Scientist: The target is the ParE-like toxin of a type II ParDE toxin-antitoxin system from Lacibacter.

Target sequence: MAFKLIVRSDVWTDVESAVDWYDHEVSGLGQRFFHSFEESAKKIVQNPYHYSFITKNVRRCPIKRFPYSILYITEESNIFILAVINRRRSNAYIRKRVK

Starting binder: MREDWDYEFSLALAEQMFRENPDSFFAFYRRAGSAGSLRIFVEVLEERVRRGPLSEEERERLRGRVEEVLRETEGRFPEEREALRRFYRRYLER

Here is the predicted structure of the unmutated complex.
């Protein structure tokens, strides 16, 4: 069974913000963040049900080496990436982003 | 063993990014860190031109972005960089 990954357009803003932030810390670190995001997205597609729910039907996959997570849902044969957020964000913020 | 499906995944993700938020695509690929990243950059642009002609505004924007990538990759990834130079000459030079 092949899952289709669909990234919502506002998630690219999440990723860009993190990349910019890490590039200000260390030149090139933002690119490392992006590659870790890609690796985590691949893991989600390879095993969409592996990761635990953080709220309702939303699952959380950690981004390796960075304190960020991918929030996503599965719906039939689709995976929808809803947000990329810092793991220390409040539950209220998380609920706002995954609506 | 070929890494075709890992590459195809990254390519599909990059194509989605370019379609949904092209400014983010250029921000992420401006400093290509590998031959594979530069290859993806070129393939996404080639797919764009296969779908239809560039408007003058789009062409001018792409010209600036591609020139930047060519500057950032000087001396690195000669095969992929040459592919980008061919794309530039064919679609972005007057």
């Amino acid at each position: 069974m092949a899952f289709k990954l669909i990234v919502r357009s506002d998630v690219w803003t999440d990723v860009e913000s993190a990349v910019d932030w890490y590039d200000h810390e260390v030149s090139g670190l933002g690119q490392r963040f992006f590659h870790s995001f890609e690796e985590s997205a691949k893991k989600i597609v390879q095993n969409p049900y592996h990761y635990s729910f953080i709220t309702k039907n939303v699952r959380r996959c950690p981004i390796k080496r960075f304190p960020y997570s991918i929030l996503y849902i599965t719906e039939e044969s689709n995976i929808f990436i809803l947000a990329v957020i810092n793991r220390r964000r409040s539950n209220a913020y998380i609920r706002k982003r995954v609506k | 063993m070929r890494e075709d499906w890992d590459y195809e995944f990254s390519l599909a993700l990059a194509e989605q990014m370019f379609r949904e938020n092209p400014d983010s695509f250029f921000a992420f690929y401006r400093r290509a860190g590998s031959a594979g990243s530069l290859r993806i950059f070129v393939e996404v642009l080639e797919e764009r031109v296969r779908r239809g002609p560039l408007s003058e505004e789009e062409r001018e924007r792409l010209r600036g972005r591609v020139e930047e990538v060519l500057r950032e990759t000087e001396g690195r990834f000669p095969e992929e960089r040459e592919a980008l130079r061919r794309f530039y000459r064919r679609y972005l030079e007057r």

Colleague: The structures and binding effects here may be plausible, but all are predicted rather than measured.

Scientist: With the starting binder as the reference, what does F9G+L13Y+M17Y+R31K do to it?

Colleague: It gives a large predicted loss, with no reliable binding pose. In the reference, F9 in the binder's first helix rests against target L5, A41, K42 and V45, while L13 and M17 meet target W12. Glycine removes the F9 ring and tends to loosen helices, and the tyrosines may crowd W12. Loop residue 31 bonds to target Q31 through its backbone, which lysine could also supply.

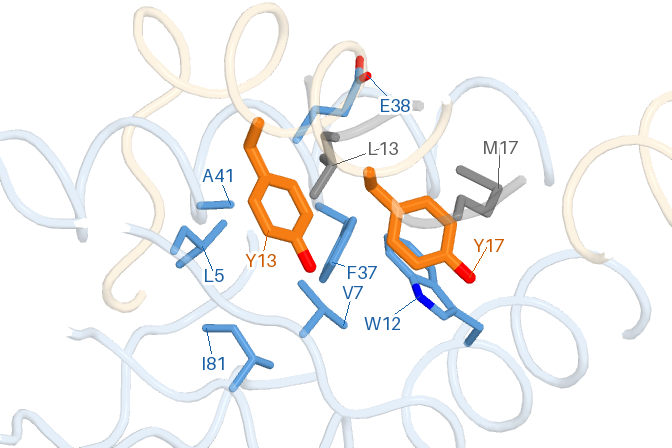
L13Y and M17Y overlaid on the reference pose near target W12, F37 and E38, with old side chains gray, new ones orange and target residues blue. Only one of the repeated predictions is pictured each time, with dashes for its possible hydrogen bonds; the text follows the consensus of the predictions, so the two can differ.

Scientist: What about F9L+E20F+S24G+A32V?

Colleague: That comes out behind in the prediction. Leucine covers most of the F9 patch but misses target A41. In the second helix, glycine gives up the S24 hydrogen bond to target E16, and binder F28 loses target V15, E16 and V19. F20 adds packing on target S9 and W12, apparently too little to compensate, while V32 makes no lasting contact.

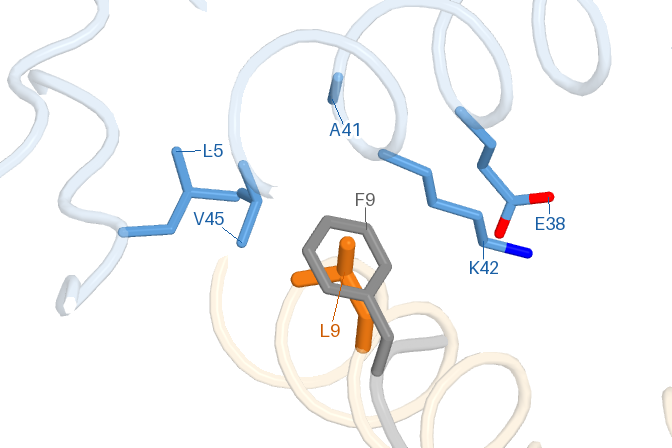
F9L beside target L5, A41, K42 and V45.

Scientist: And M17F+E20D+F28I+G33S?

Colleague: Predicted affinity increases greatly, and this becomes the reference. Where E20 only grazed the target from the first helix, the shorter D20 packs against target S9 and W12 and hydrogen-bonds to W12. I28, in the second helix, gives up target V15 but keeps E16, V19 and F34, adding a backbone bond to target Q31. F17 keeps methionine's partners, and S33 stays peripheral. Binder N21 also gains a bond to target T13, and binder Y29 reaches target F34. Both helices seem better seated, though no single change can take the credit.

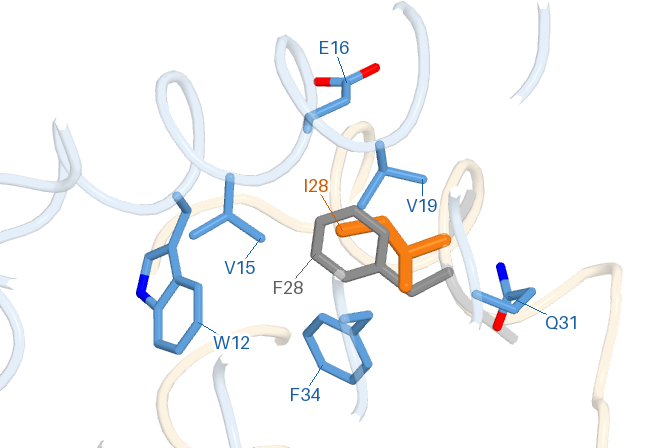
F28I among target V15, E16, V19, Q31 and F34.

Scientist: How does D6Y+D20E+S24Y compare with that?

Colleague: It falls far behind in the prediction, without a dependable pose. Tyrosine cannot keep the salt bridge from loop residue D6 to target K42. Glutamate may be ill placed for the bond D20 makes to target W12, and a ring may not fit where little S24 bonds to target E16.

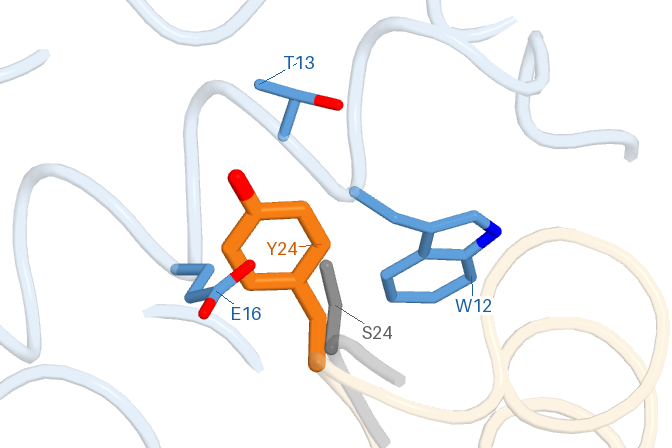
S24Y overlaid on the reference pose beside target W12, T13 and E16.

Scientist: What happens with F9D+S10R+A27Y+Y29W?

Colleague: A large predicted loss. R10 forms a salt bridge with target E38, Y27 bonds to target D20, and W29 still meets target F34. But D9 leaves the patch that phenylalanine covered, and the bond from binder N21 to target T13 goes. I infer that the new polar contacts cannot make up for uncovering a largely hydrophobic surface.

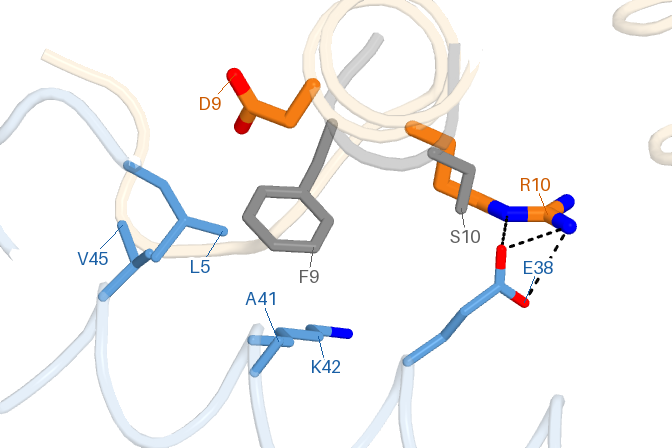
F9D and S10R near target L5, E38, K42 and V45.

Scientist: And S10H+L13W+F17M+S24R?

Colleague: These are predicted to be very damaging, and the pose is uncertain. Methionine already served at 17 in the starting binder, so I suspect bulk elsewhere. Tryptophan may crowd target W12, which L13 touched, and arginine, despite its complementary charge, may not fit serine's place against target E16.

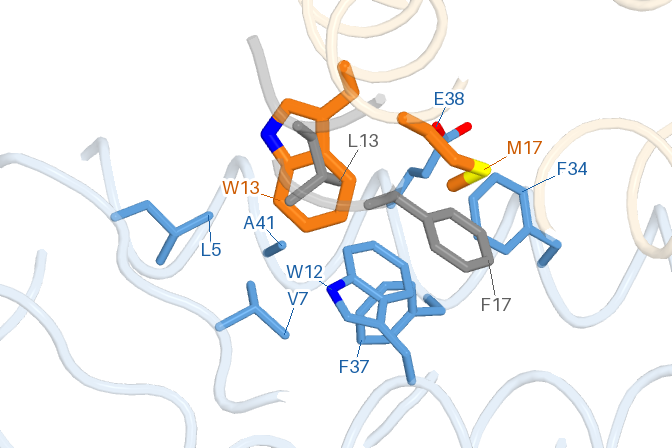
L13W and F17M near target W12, F34 and F37.

Scientist: What does L13V+I28L+R31A do?

Colleague: Predicted affinity decreases sharply, with no trustworthy pose. Valine shortens the reach toward target W12, and leucine branches differently from I28, which lay against target E16, V19 and F34. R31 only brushed the target. Shape may matter, but those contacts don't explain so large a drop.

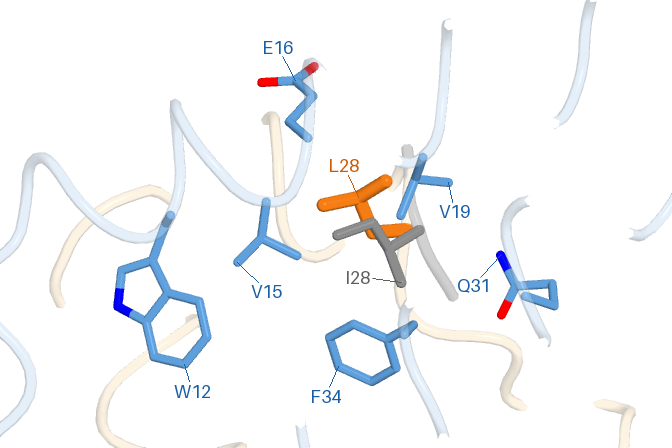
I28L beside target E16, V19, Q31 and F34.

Scientist: How about D6E+Q16V+N21M?

Colleague: Another large predicted loss, and no pose to rely on. Binder Q16 hydrogen-bonds from the first helix to the backbone of target strand residues L5 and V7, and N21, between the helices, bonds to target T13. Valine and methionine cannot reproduce those amide bonds, which seems more serious than lengthening the acid that faces target K42.

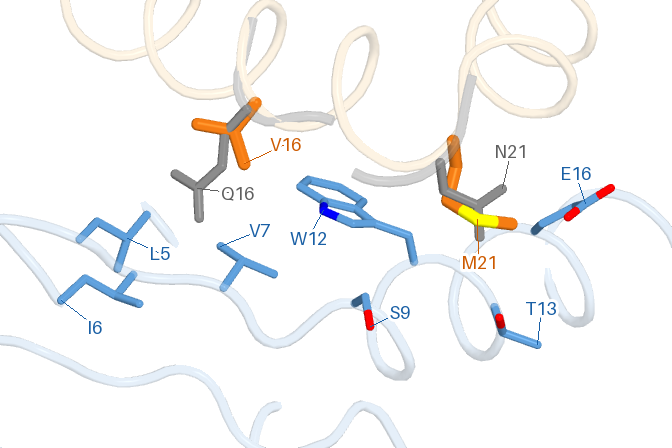
Q16V and N21M near target L5, V7, W12 and T13.

Scientist: And Q16L+F17H+N21Y?

Colleague: The result is a predicted loss. L16 merely skims the strand that glutamine bonded to. H17 keeps target W12 and F34, and Y21 packs on target W12 and T13 but lacks the hydrogen bond. Binder D20 also loses target S9 and W12. Packing appears a poor substitute for this polar network.

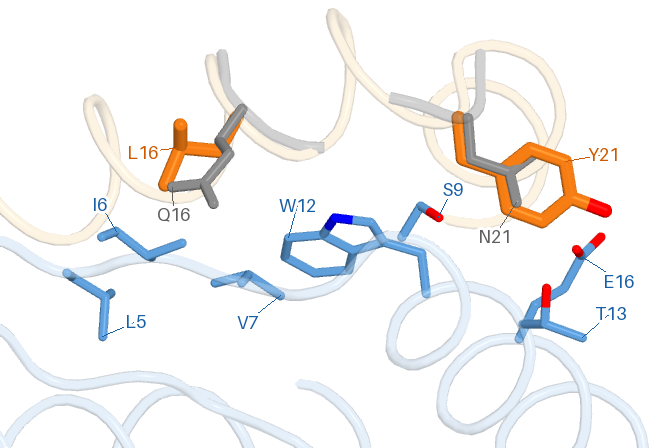
Q16L and N21Y near target L5, V7, W12 and T13.

Scientist: What comes of D6N+F9Y+R31I?

Colleague: It ends up well behind in the prediction, with the pose unresolved. Asparagine removes the charge paired with target K42, and tyrosine adds a hydroxyl that may not suit the patch around target L5 and V45. Isoleucine replaces a marginal loop contact. Their separate effects are unclear.

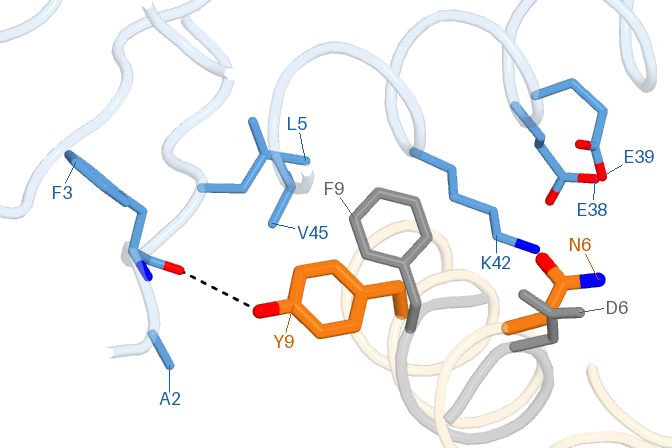
F9Y and D6N near target L5, E38, K42 and V45.

Scientist: What about S10I+F17E+D20A?

Colleague: Predicted affinity decreases steeply, and no convincing pose emerges. Glutamate puts a charge where F17 met the rings of target W12 and F34, while alanine removes the D20 bond to W12. Isoleucine also brings a greasy side chain near the charged target E38 and K42. Any of these could contribute.

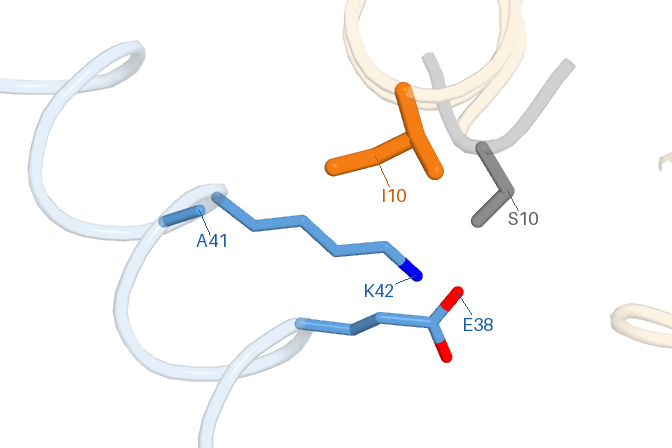
S10I beside target E38, A41 and K42.

Scientist: And D6Y+F17I+S24I?

Colleague: That set is predicted to be tolerated, about level with the reference, which stays. I17 keeps target W12 and F34, and I24 trades serine's hydrogen bond for packing on target W12 and E16. Y6 loses the salt bridge, though binder S10 now bonds to target K42. Binder Q16 loses its bond to target L5, and binder N21 loses target W12 and T13. So the salt bridge looks dispensable here, and D6Y alone probably doesn't explain the earlier loss that included it.

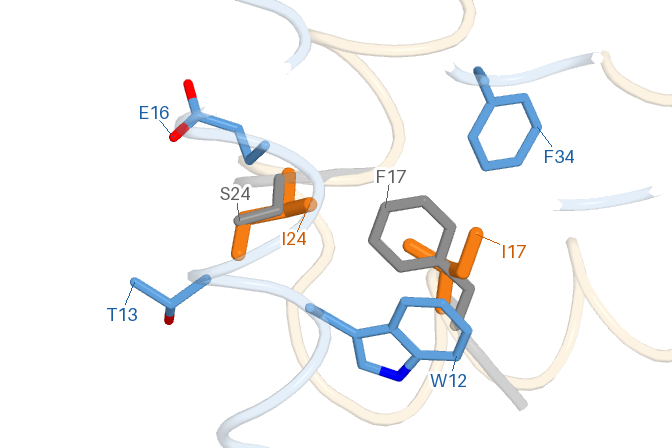
S24I and F17I near target W12, E16 and F34.

Scientist: How does L13F+Q16L+Y29F fare?

Colleague: It trails the reference in the prediction. F13 reaches beyond target W12 to L5, F37, E38 and A41, and F29 keeps target F34. But L16 touches only target W12, giving up the strand bonds, and binder D20 loses target S9. Losing those bonds may outweigh the broader packing.

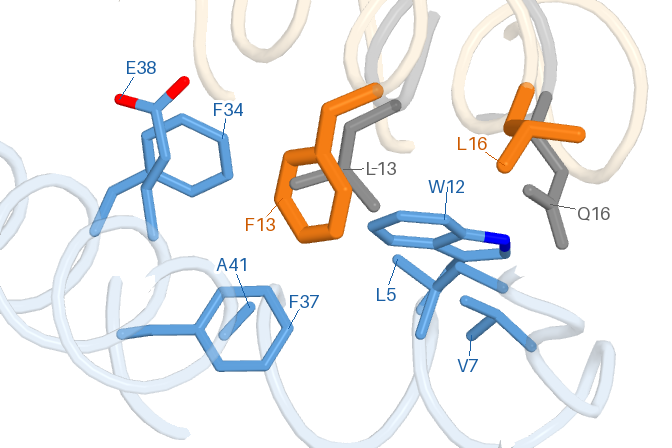
L13F and Q16L near target L5, V7, W12 and F37.

Scientist: And I28V+Y29T+R31E?

Colleague: The predicted loss is large, with no credible pose. Binder I28 and Y29 both lean on target F34, and shrinking them together probably leaves it poorly covered. E31 also puts an acid in the loop near target D23, which may repel it.

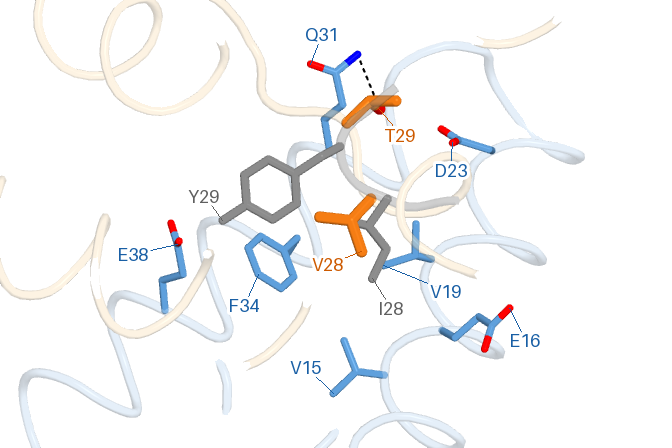
I28V and Y29T near target V19, Q31 and F34.

Scientist: What does L13W+Q16W+Y29L+S33T give?

Colleague: A steep decrease in predicted affinity, and no settled pose. Two tryptophans may overfill the space by target W12 and the strand, while displacing the Q16 backbone bonds. Leucine removes the ring facing target F34, and position 33 had little contact to lose.

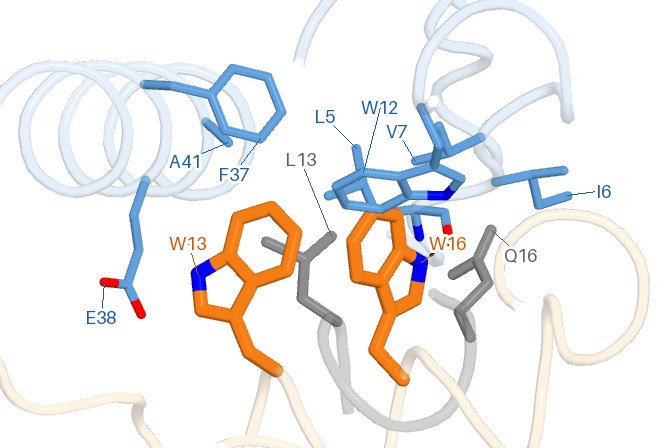
L13W and Q16W near target L5, V7 and W12.

Scientist: How about A27L+Y29H+R31Y?

Colleague: They are predicted to be highly damaging, leaving the pose in doubt. A27 sits against target E16, but tyrosine was accommodated there in an earlier model, so size alone is a weak explanation. Histidine offers target F34 a smaller, more polar ring, and Y31 replaces a glancing contact. The cause remains unclear.

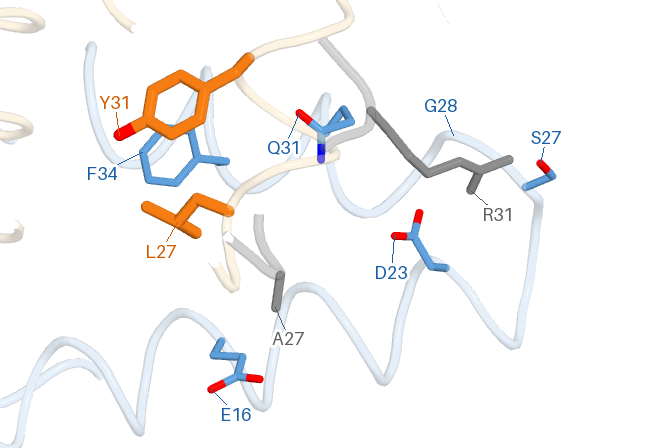
A27L and R31Y overlaid on the reference pose near target E16, D23 and Q31.

Scientist: And F9A+L13M+Q16K?

Colleague: That lands far behind in the prediction, again without a reliable pose. Alanine is too short to cover the F9 patch, and lysine can donate hydrogen bonds but cannot also accept them as glutamine does. Methionine might still reach target W12, but two likely anchors of the first helix are gone.

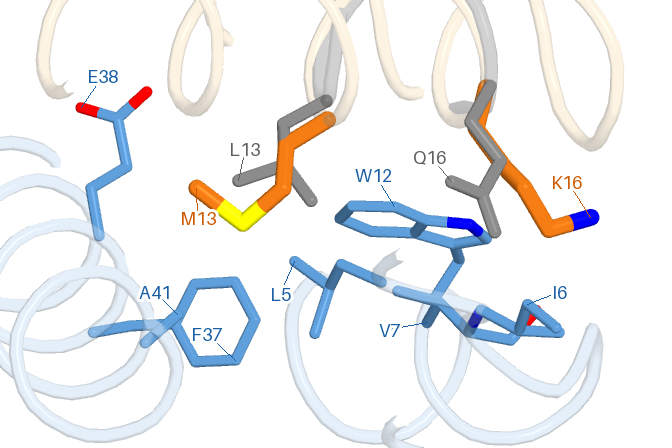
L13M and Q16K near target L5, V7 and W12.

Scientist: What about F17A+D20Q+L62I?

Colleague: This step is a predicted gain and becomes the reference. The longer, neutral Q20 keeps target S9 and the bond to W12, and adds a bond to the backbone of target V7. A17 keeps target W12 but loses F34, so a large side chain there seems optional. Binder S10 now bonds to target E38, binder S24 reaches target W12, and binder I28 swaps target V19 for V15. Position 62, in the fourth helix, has no steady contact before or after. The new backbone bond is a plausible cause, though it isn't isolated.

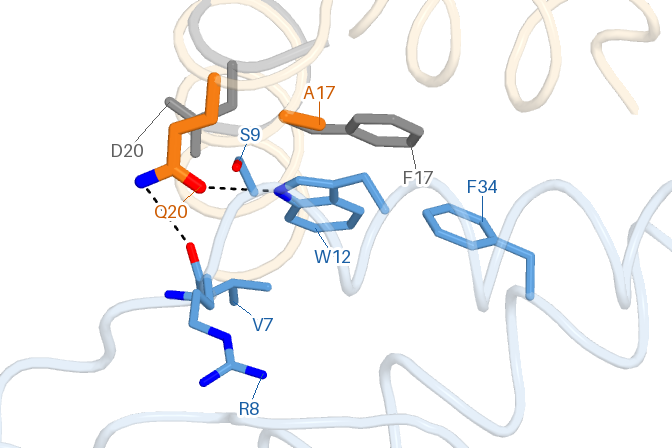
D20Q and F17A near target V7, S9, W12 and F34.

Scientist: Which design is best overall?

Colleague: That last reference, far ahead of the start in the prediction and with a confidently modelled interface. It carries M17A+E20Q+F28I+G33S+L62I.

Final binder: MREDWDYEFSLALAEQAFRQNPDSFFAIYRRASSAGSLRIFVEVLEERVRRGPLSEEERERIRGRVEEVLRETEGRFPEEREALRRFYRRYLER

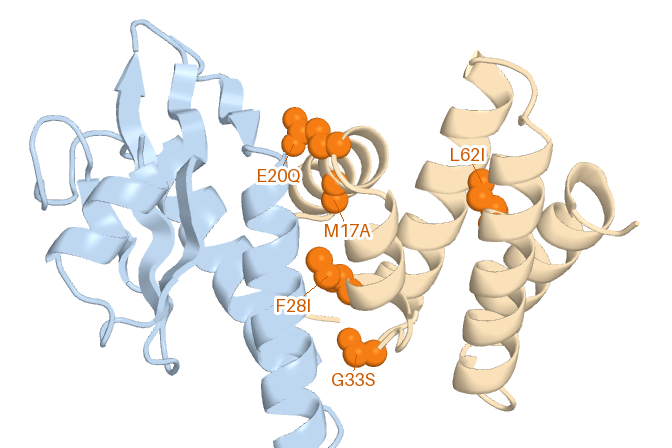
The final complex, with the target pale blue, the binder pale orange and side chains that differ from the start as orange spheres.

Scientist: So what does this target want from a binder?

Colleague: The predictions favor phenylalanine at binder position 9, covering target L5, A41, K42 and V45, and glutamines at 16 and 20, bonding to the target strand's backbone. Around target W12 they favor leucine at 13, an uncharged residue as small as alanine at 17, and asparagine at 21, which also bonds to target T13. On the second helix, serine at 24, or possibly isoleucine, suits target E16, while isoleucine at 28 and an aromatic ring at 29 cover target F34.

They argue against shrinking or charging position 9, replacing Q16, putting tryptophan at 13, or shrinking 28 and 29 together. Because the changes came in groups, these preferences for individual positions remain inferences.